# Fitting a nanobody to the strands of an ACT domain-containing protein

How do you cover a protein surface that mixes aromatic rings, hydroxyl groups and charges of both signs? The greasy parts favor burial, while every polar group taken out of water needs a new partner. That is the problem at this site, made mostly of β-strands, on an ACT domain-containing protein from Eubacteriales.

Target sequence: MQLQQISVFLENKSGRLSRVTQLLKESDIDILALCVADSNEYGILRMIVDKPAKAMEELEKAKFTVSLTQVIGVAIPDNAGGLSTVIELLAKQHISMEYIYAFTSRKIGEAIIILRVEDTQSAIDILTSHNVKLITHKEFLRE

Starting nanobody (VHH): QVQLVESGGGLVQPGRSLRLSCAASGYSIKYDILAWYRQAPGKQRELVASIGSSGFAKYADSVKGRFTISRDNGKNTVYLQMNSLKPEDTAVYYCNVVEPNYWGQGTQVTVSS

Backbone model:
């Protein structure tokens, strides 16, 4: 029930993002979701791709420092209460969230969030027991 | 609670070696990008080395061939082997989990005759 996220270390932010996207295009790898997180010292590109193992291999060949991380995809109602319900549920169960990013689903009335938590399986169990819709890799490919 | 604790710093003569360790607690580093940074007095913090989840390592030009980053996921620890130390390597060295961005307190390395 987890998604695999690729994280790419953008040590020097200038021009590195375009190199990554060009490399994936040349390797026939689709980016399904992405988020760029900046800090004072560096950038991080977070991606969900269709071929994560191939992407890891190609990025390392190109001398990028990368990691493959487990994350949770959640479909929520695209309204004021949807996200807060998920956040409050995990907080009540003392599941620490490391980060979250969101994008609009192609389905009207739905948003998709990607969340990284410290205890992935406990979060999955809690969310599913409360009828929160999780997005599998195959479902994400059809978006 | 996540903590990163660096150790192994000290005062050494030029040409000598040190091995820095960074032990993580409260967090498993197995799936993360890890890095060592250093900061000399009056200078900006600079990346020294990084290592991906598969073990692929990358180095700043100033330390390439002299420094080696490694990880031991079983011990939840990242290392920096520093050989052929020079006075310009004098700095506070910080370990970093790049994502989700955890930092250690730093360990001082001083290279002086």
């Amino acid at each position: 029930m987890q998604l695999q996220q690729i994280s790419v270390f953008l040590e020097n932010k200038s021009g590195r993002l375009s190199r990554v996207t060009q490399l994936l295009k040349e390797s026939d790898i689709d980016i399904l979701a992405l988020c760029v997180a900046d800090s004072n010292e560096y950038g991080i590109l977070r991606m969900i791709v269709d071929k994560p193992a191939k992407a890891m291999e190609e990025l390392e060949k190109a001398k990028f420092t990368v990691s493959l991380t487990q994350v949770i995809g959640v479909a929520i109602p695209d309204n004021a209460g949807g996200l807060s319900t998920v956040i409050e549920l995990l907080a009540k169960q003392h599941i620490s969230m490391e980060y979250i990013y969101a994008f609009t689903s192609r389905k009207i009335g739905e948003a998709i969030i990607i969340l990284r938590v410290e205890d992935t399986q406990s979060a999955i169990d809690i969310l599913t027991s409360h009828n929160v819709k999780l997005i599998t890799h195959k479902e994400f490919l059809r978006e | 609670q996540v903590q990163l604790v660096e150790s192994g710093g000290g005062l050494v003569q030029p040409g000598r070696s040190l091995r820095l360790s960074c032990a993580a607690s409260g967090y498993s580093i197995k799936y993360d990008i890890l890095a060592w940074y250093r900061q000399a007095p009056g200078k900006q913090r600079e990346l020294v080395a990084s290592i991906g989840s598969s073990g692929f390592a990358k180095y700043a030009d100033s330390v390439k061939g002299r420094f080696t980053i490694s990880r031991d996921n079983g011990k939840n620890t990242v290392y920096l082997q520093m050989n052929s130390l020079k006075p310009e390597d004098t700095a506070v060295y910080y370990c970093n989990v790049v994502e989700p961005n955890y930092w250690g307190q730093g360990t001082q390395v001083t290279v002086s005759s």

All structures and binding outcomes here come from computation, and none has been measured. Numbering runs sequentially along each chain rather than following an antibody scheme. Every edit is in the binder and is compared with the reference, the best design so far.

## 1. Tyr102His

Tyr102, in CDR3, hydrogen bonds to the target's Glu98. With histidine there, predicted binding is about the same, so the reference stands. His102 has no consistent contact, which suggests that this bond contributes little.

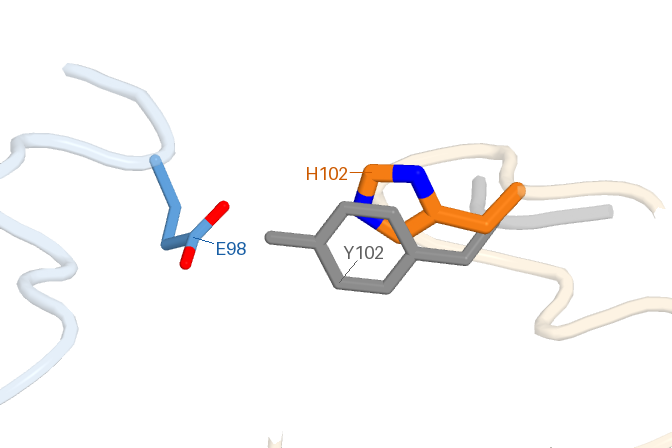
Tyr102His near target Glu98, with the old side chain gray, the new one orange and target residues blue. Throughout, dashed lines are the polar contacts of just the one model drawn; the text counts only contacts that most of the models share.

## 2. Val98Tyr

CDR3's Val98 rests against target Phe9 and Tyr42, and its backbone hydrogen bonds to Tyr42. The calculation strongly disfavors tyrosine. No reliable binding geometry emerges, so any explanation is tentative, but another ring may not fit beside the target's aromatics.

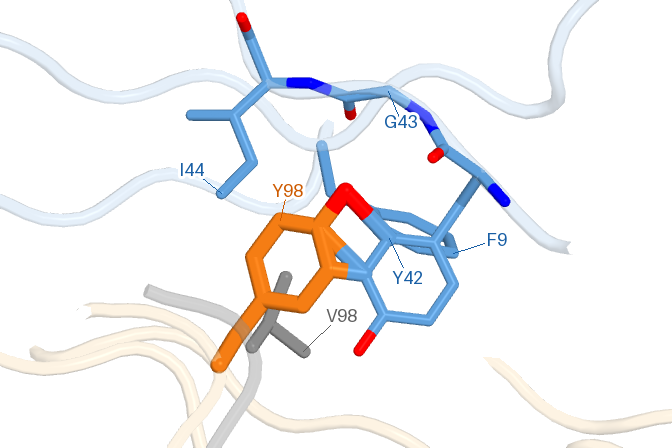
Val98Tyr with target Phe9, Tyr42, Gly43 and Ile44.

## 3. Glu99Val

Glu99, also in CDR3, lies against target Ile44, Arg46 and Tyr99 and forms a salt bridge with the arginine. Valine is predicted to bind worse. It still touches Ile44 and Tyr99 but loses Arg46, so nonpolar contact seems a poor substitute for the charge pair.

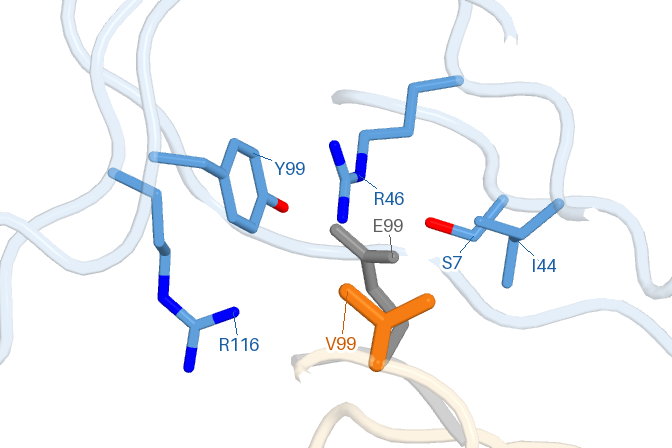
Glu99Val with target Ile44, Arg46 and Tyr99.

## 4. Asn101Ser

The CDR3 residue Asn101 hydrogen bonds to target Tyr42. Serine comes out ahead in the prediction and joins the reference. It keeps that bond, while binder Lys58 stops packing against target Glu11. A smaller polar group may make the bond more easily, though the contacts do not really explain the gain.

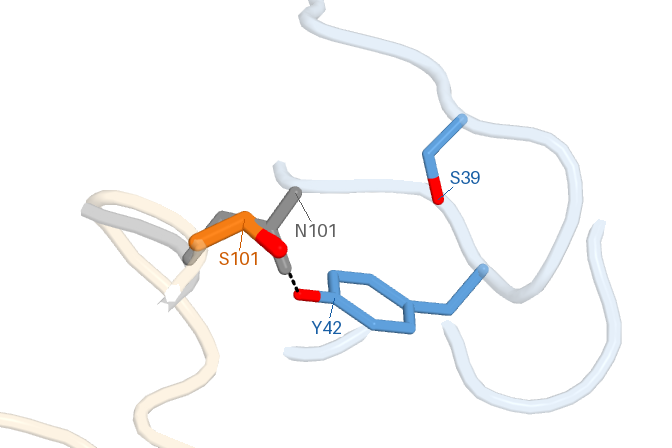
Asn101Ser beside target Ser39 and Tyr42.

## 5. Ser50Pro

In CDR2, Ser50 touches target Phe9 and Thr65 and hydrogen bonds to the latter. Proline is predicted to diminish binding. It keeps only Phe9, and the binder's Ser53, Phe56 and Lys58 also lose contacts. The missing hydroxyl is a likely cause, and proline may strain the backbone too.

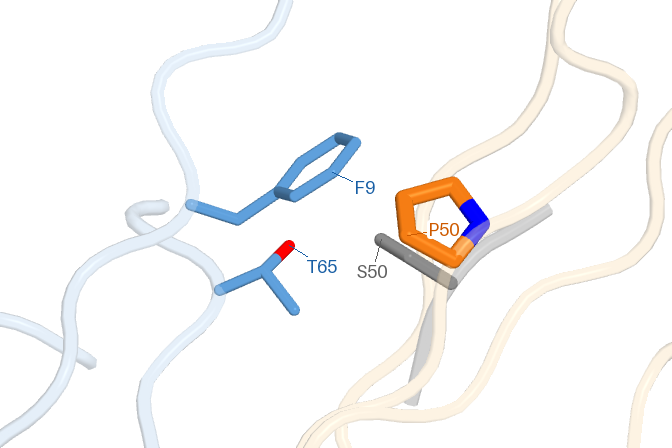
Ser50Pro with target Phe9 and Thr65.

## 6. Ile33Val

Ile33, in CDR1, spans target Ser7, Phe9, Thr65, Val66 and Ser67. Shortening it to valine leaves the variant behind in the prediction. Val33 reaches neither serine, and binder Tyr31 stops packing against target Thr69, although Lys58 regains its packing with target Glu11. In this reference, the extra carbon seems to help fill the interface.

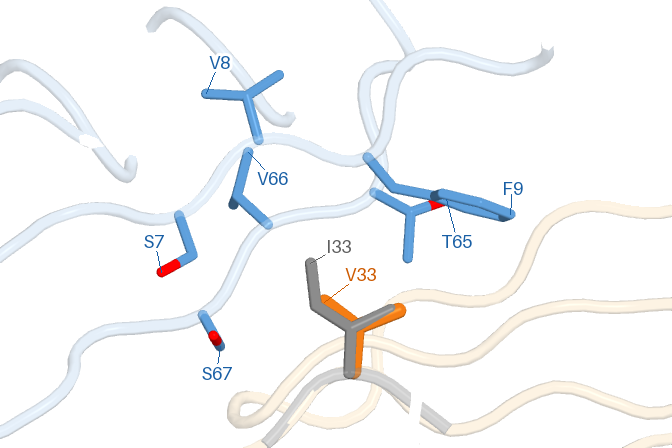
Ile33Val against target Ser7, Phe9, Thr65 and Ser67.

## 7. Ser50Ala

Alanine removes just the Ser50 hydroxyl, the group bonded to target Thr65. This variant is predicted to bind far worse. Ala50 touches only target Phe9, while binder Tyr31 and Lys58 lose their bonds to target Thr69 and Lys63. Since alanine adds no bulk, the lost Thr65 bond is the simplest explanation.

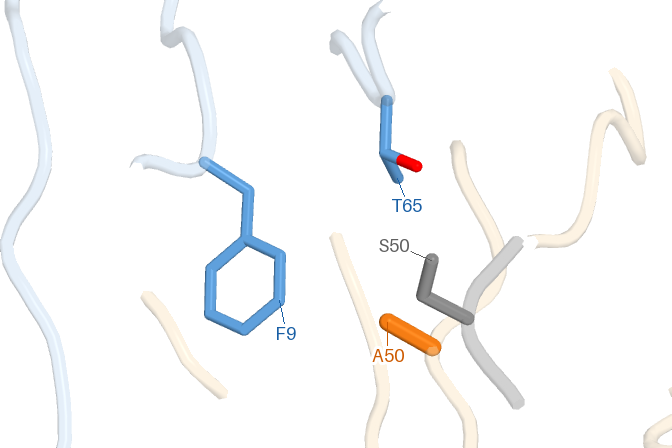
Ser50Ala with target Phe9 and Thr65.

## 8. Lys58Asn

CDR2's Lys58 forms a salt bridge with target Glu11 and bonds to the backbone of target Lys63, but it also sits near the target's positive Arg16. Asparagine is favored by the calculation and is carried forward.

Asn58 keeps the backbone bond and adds a hydrogen bond to target Thr65, while binder Tyr31 loses its packing against target Thr69. The new bond and relief from repulsion plausibly outweigh the lost salt bridge. An ion pair can be worth little when a like charge lies next door.

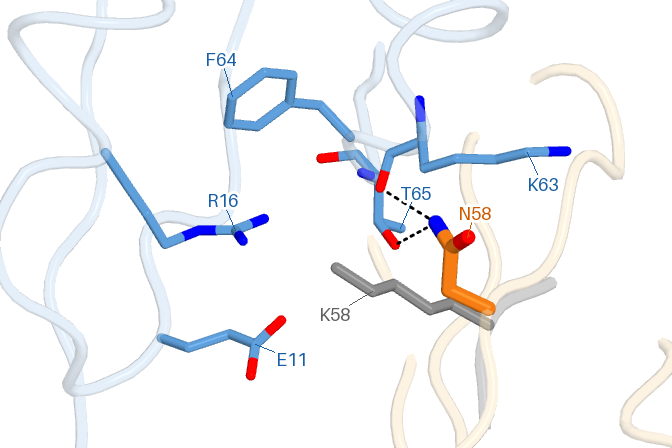
Lys58Asn among target Glu11, Arg16, Lys63 and Thr65.

## 9. Tyr31Gly

Tyr31, in CDR1, makes backbone hydrogen bonds to target Ser67 and Thr69. Removing its side chain leaves predicted binding essentially unchanged, and tyrosine stays. Gly31 only grazes target Ser67, Leu68 and Thr69, so neither the ring nor those bonds appear essential.

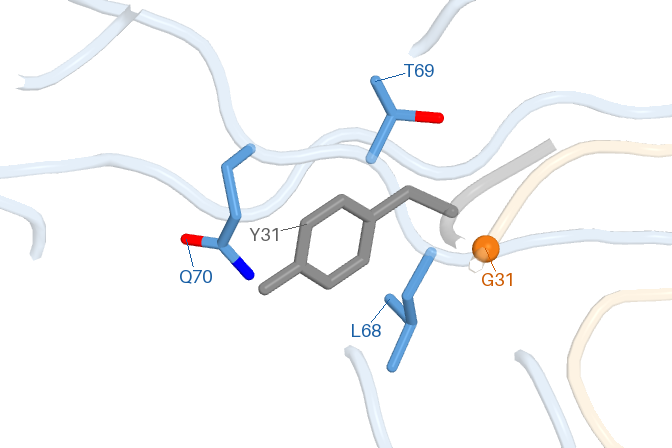
Tyr31Gly beside target Leu68, Thr69 and Gln70.

## 10. Glu99Asp

Binder Glu99 pairs with target Arg46, touches Ile44 and, in this reference, hydrogen bonds to target Tyr99. Aspartate, one carbon shorter, is predicted to boost binding and enters the reference.

Asp99 preserves those interactions and adds a hydrogen bond to target Ser7. Binder Tyr31 now packs against target Thr69, and framework Tyr37 against target Phe9. The shorter acid probably places its charge among the polar partners more neatly and lets the surfaces settle together.

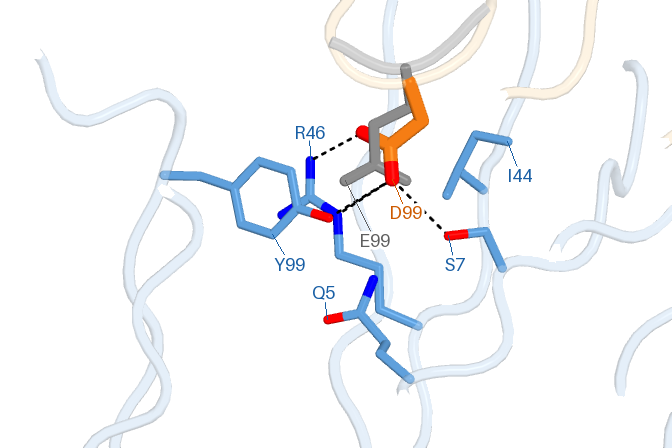
Glu99Asp with target Ser7, Ile44, Arg46 and Tyr99.

## 11. Gly52Ser

Gly52, in CDR2, makes only faint contact with target Thr65 and Val66. Serine comes out level in the prediction and is not kept. It bonds to the Val66 backbone, but binder Tyr31 loses its backbone bonds to target Ser67 and Thr69. The gain and losses may cancel.

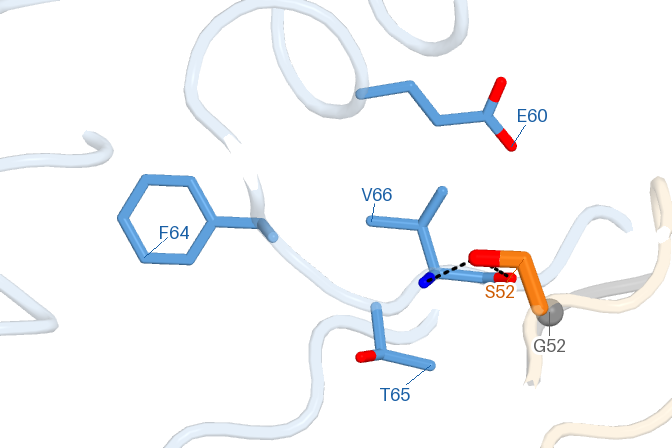
Gly52Ser near target Glu60, Thr65 and Val66.

## 12. Ile33Thr

Ile33 now covers target Ser7, Val8, Phe9, Thr65, Val66 and Ser67. The calculation finds little difference with threonine, so isoleucine remains. Thr33 packs only against Phe9 and Thr65 but hydrogen bonds to Ser67, and nearby bonds rearrange. Polar contact apparently makes up for reduced packing.

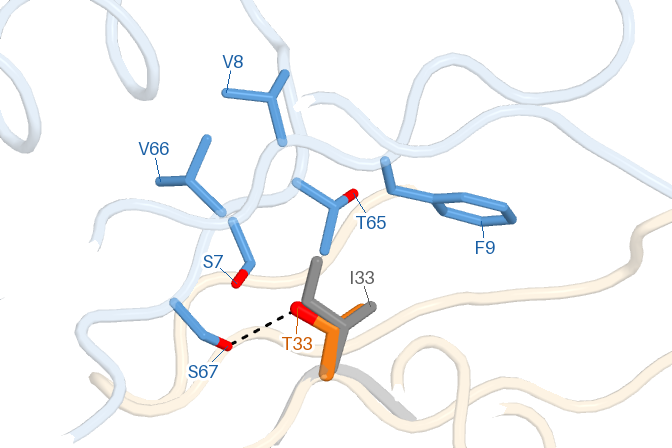
Ile33Thr with target Phe9, Thr65 and Ser67.

## 13. Gly52Asp

Here an acid replaces the glycine that skims target Thr65 and Val66. The variant falls far behind in the prediction. Asp52 sits near the target's negative Glu60, and binder Tyr31 loses its contacts with target Ser67 and Thr69. Repulsion, perhaps with crowding, is the likely cause, and new framework contacts with target Glu41 do not compensate.

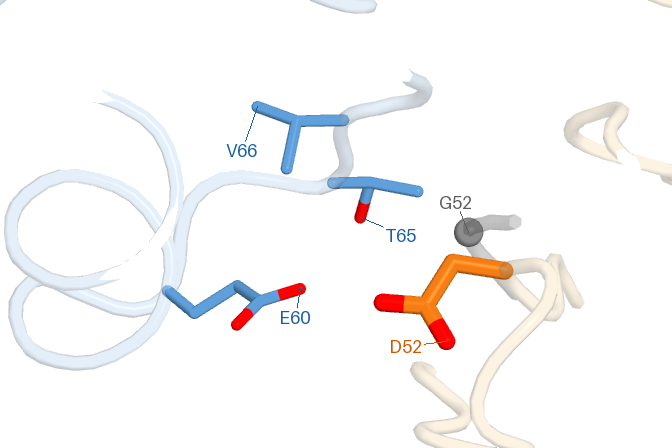
Gly52Asp near target Glu60, Thr65 and Val66.

## 14. Ile33Val

Valine again replaces Ile33, which stretches from target Ser7 to Ser67, now in a reference carrying Asn58 and Asp99. Predicted binding holds about steady, and the reference is unchanged. Val33 misses Ser7 and Val8 but this time retains Ser67. The improved surroundings may cushion the loss of a carbon, so an edit's effect can depend on its background.

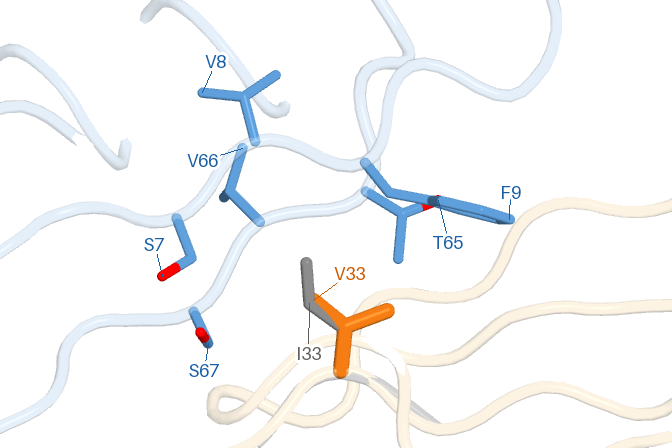
Ile33Val against target Phe9, Thr65, Val66 and Ser67.

## 15. Gly52Leu

Leucine puts an uncharged, branched side chain where Gly52 brushes target Thr65 and Val66. It is predicted to bind far worse, and the model cannot place the binder with confidence. Taken with serine and aspartate, this suggests that only small residues fit here, although there are no dependable contacts to confirm it.

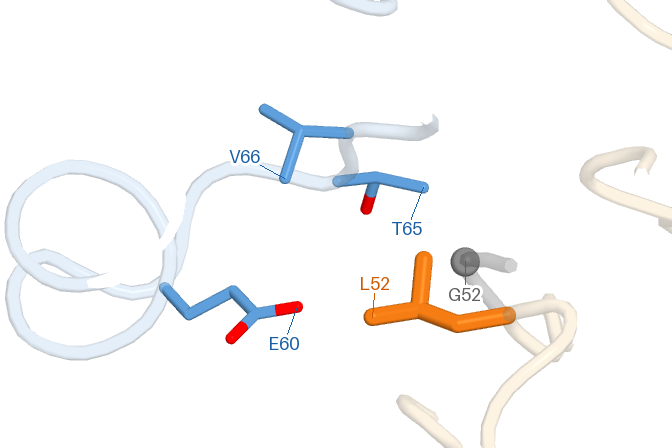
Gly52Leu near target Glu60, Thr65 and Val66.

## 16. Asp99Trp

Asp99 links target Ser7, Arg46 and Tyr99 through polar interactions and lies against Ile44. Tryptophan is disfavored by the calculation. Its ring extends to target Ala37 and Asp38, but the salt bridge and hydrogen bonds disappear. Binder Tyr27 and Asp32 also release target Arg116. As with valine, the missing acid probably matters, and a broader contact surface does not replace it.

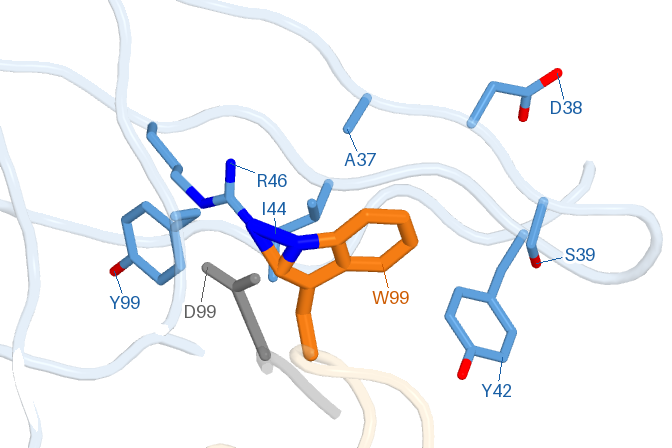
Asp99Trp with target Ala37, Asp38, Ile44, Arg46 and Tyr99.

## 17. Ser50Tyr

Tyrosine moves the hydroxyl of Ser50, the partner of target Thr65, to the end of a ring. The edit is predicted to diminish binding sharply. Tyr50 touches target Phe9 and Thr65, but its hydrogen bond goes to Glu11 instead. Binder Ile33 and Tyr37 both lose some of their packing, suggesting that the ring wedges the surfaces apart. Every replacement tried here forfeits the Thr65 bond.

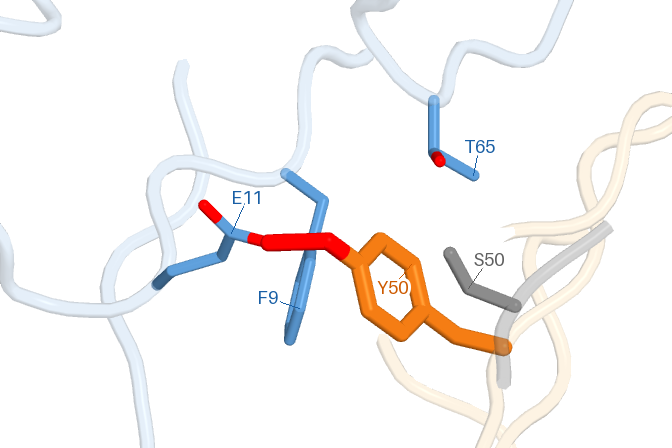
Ser50Tyr with target Phe9, Glu11 and Thr65.

## The resulting design

The best design combines Asn101Ser, Lys58Asn and Glu99Asp. It is predicted to bind far better than the starting nanobody, with a confidently modelled interface.

Final sequence: QVQLVESGGGLVQPGRSLRLSCAASGYSIKYDILAWYRQAPGKQRELVASIGSSGFANYADSVKGRFTISRDNGKNTVYLQMNSLKPEDTAVYYCNVVDPSYWGQGTQVTVSS

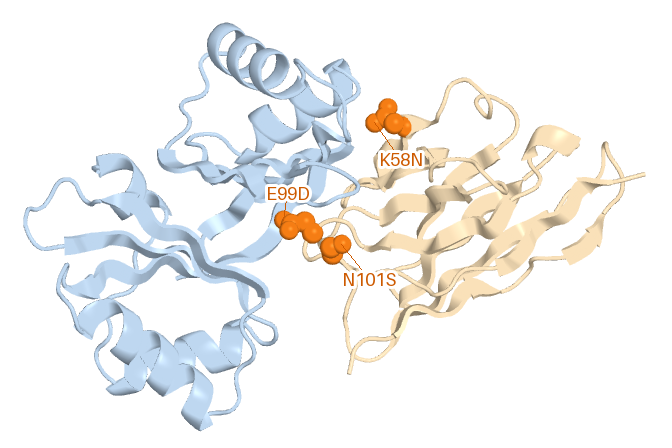
The final complex, with the target pale blue, the binder pale orange and the changed side chains as orange spheres.

## What this target wants

The predictions favor compact side chains with well-placed polar groups. Target Thr65 is best served by the binder's Ser50 and neutral Asn58. The patch of target Ser7, Arg46 and Tyr99 prefers an acid at binder position 99, ideally aspartate. Target Tyr42 favors serine over asparagine at binder position 101.

Around target Phe9, the models favor keeping binder Val98 and a β-branched residue at 33, where isoleucine is the safest choice. Binder Tyr31 and Tyr102 appear more negotiable. The binder's Tyr27 and Asp32 engage target Arg116, and its Ser53 pairs backbone to backbone with target Val66, but these positions are not varied, so their importance is untested.

The calculations argue against bulk at binder positions 50, 52 and 98, against an acid facing target Glu60, and against lysine beside target Arg16. They also disfavor giving up the bond to target Thr65 or the salt bridge to target Arg46 in exchange for nonpolar contact.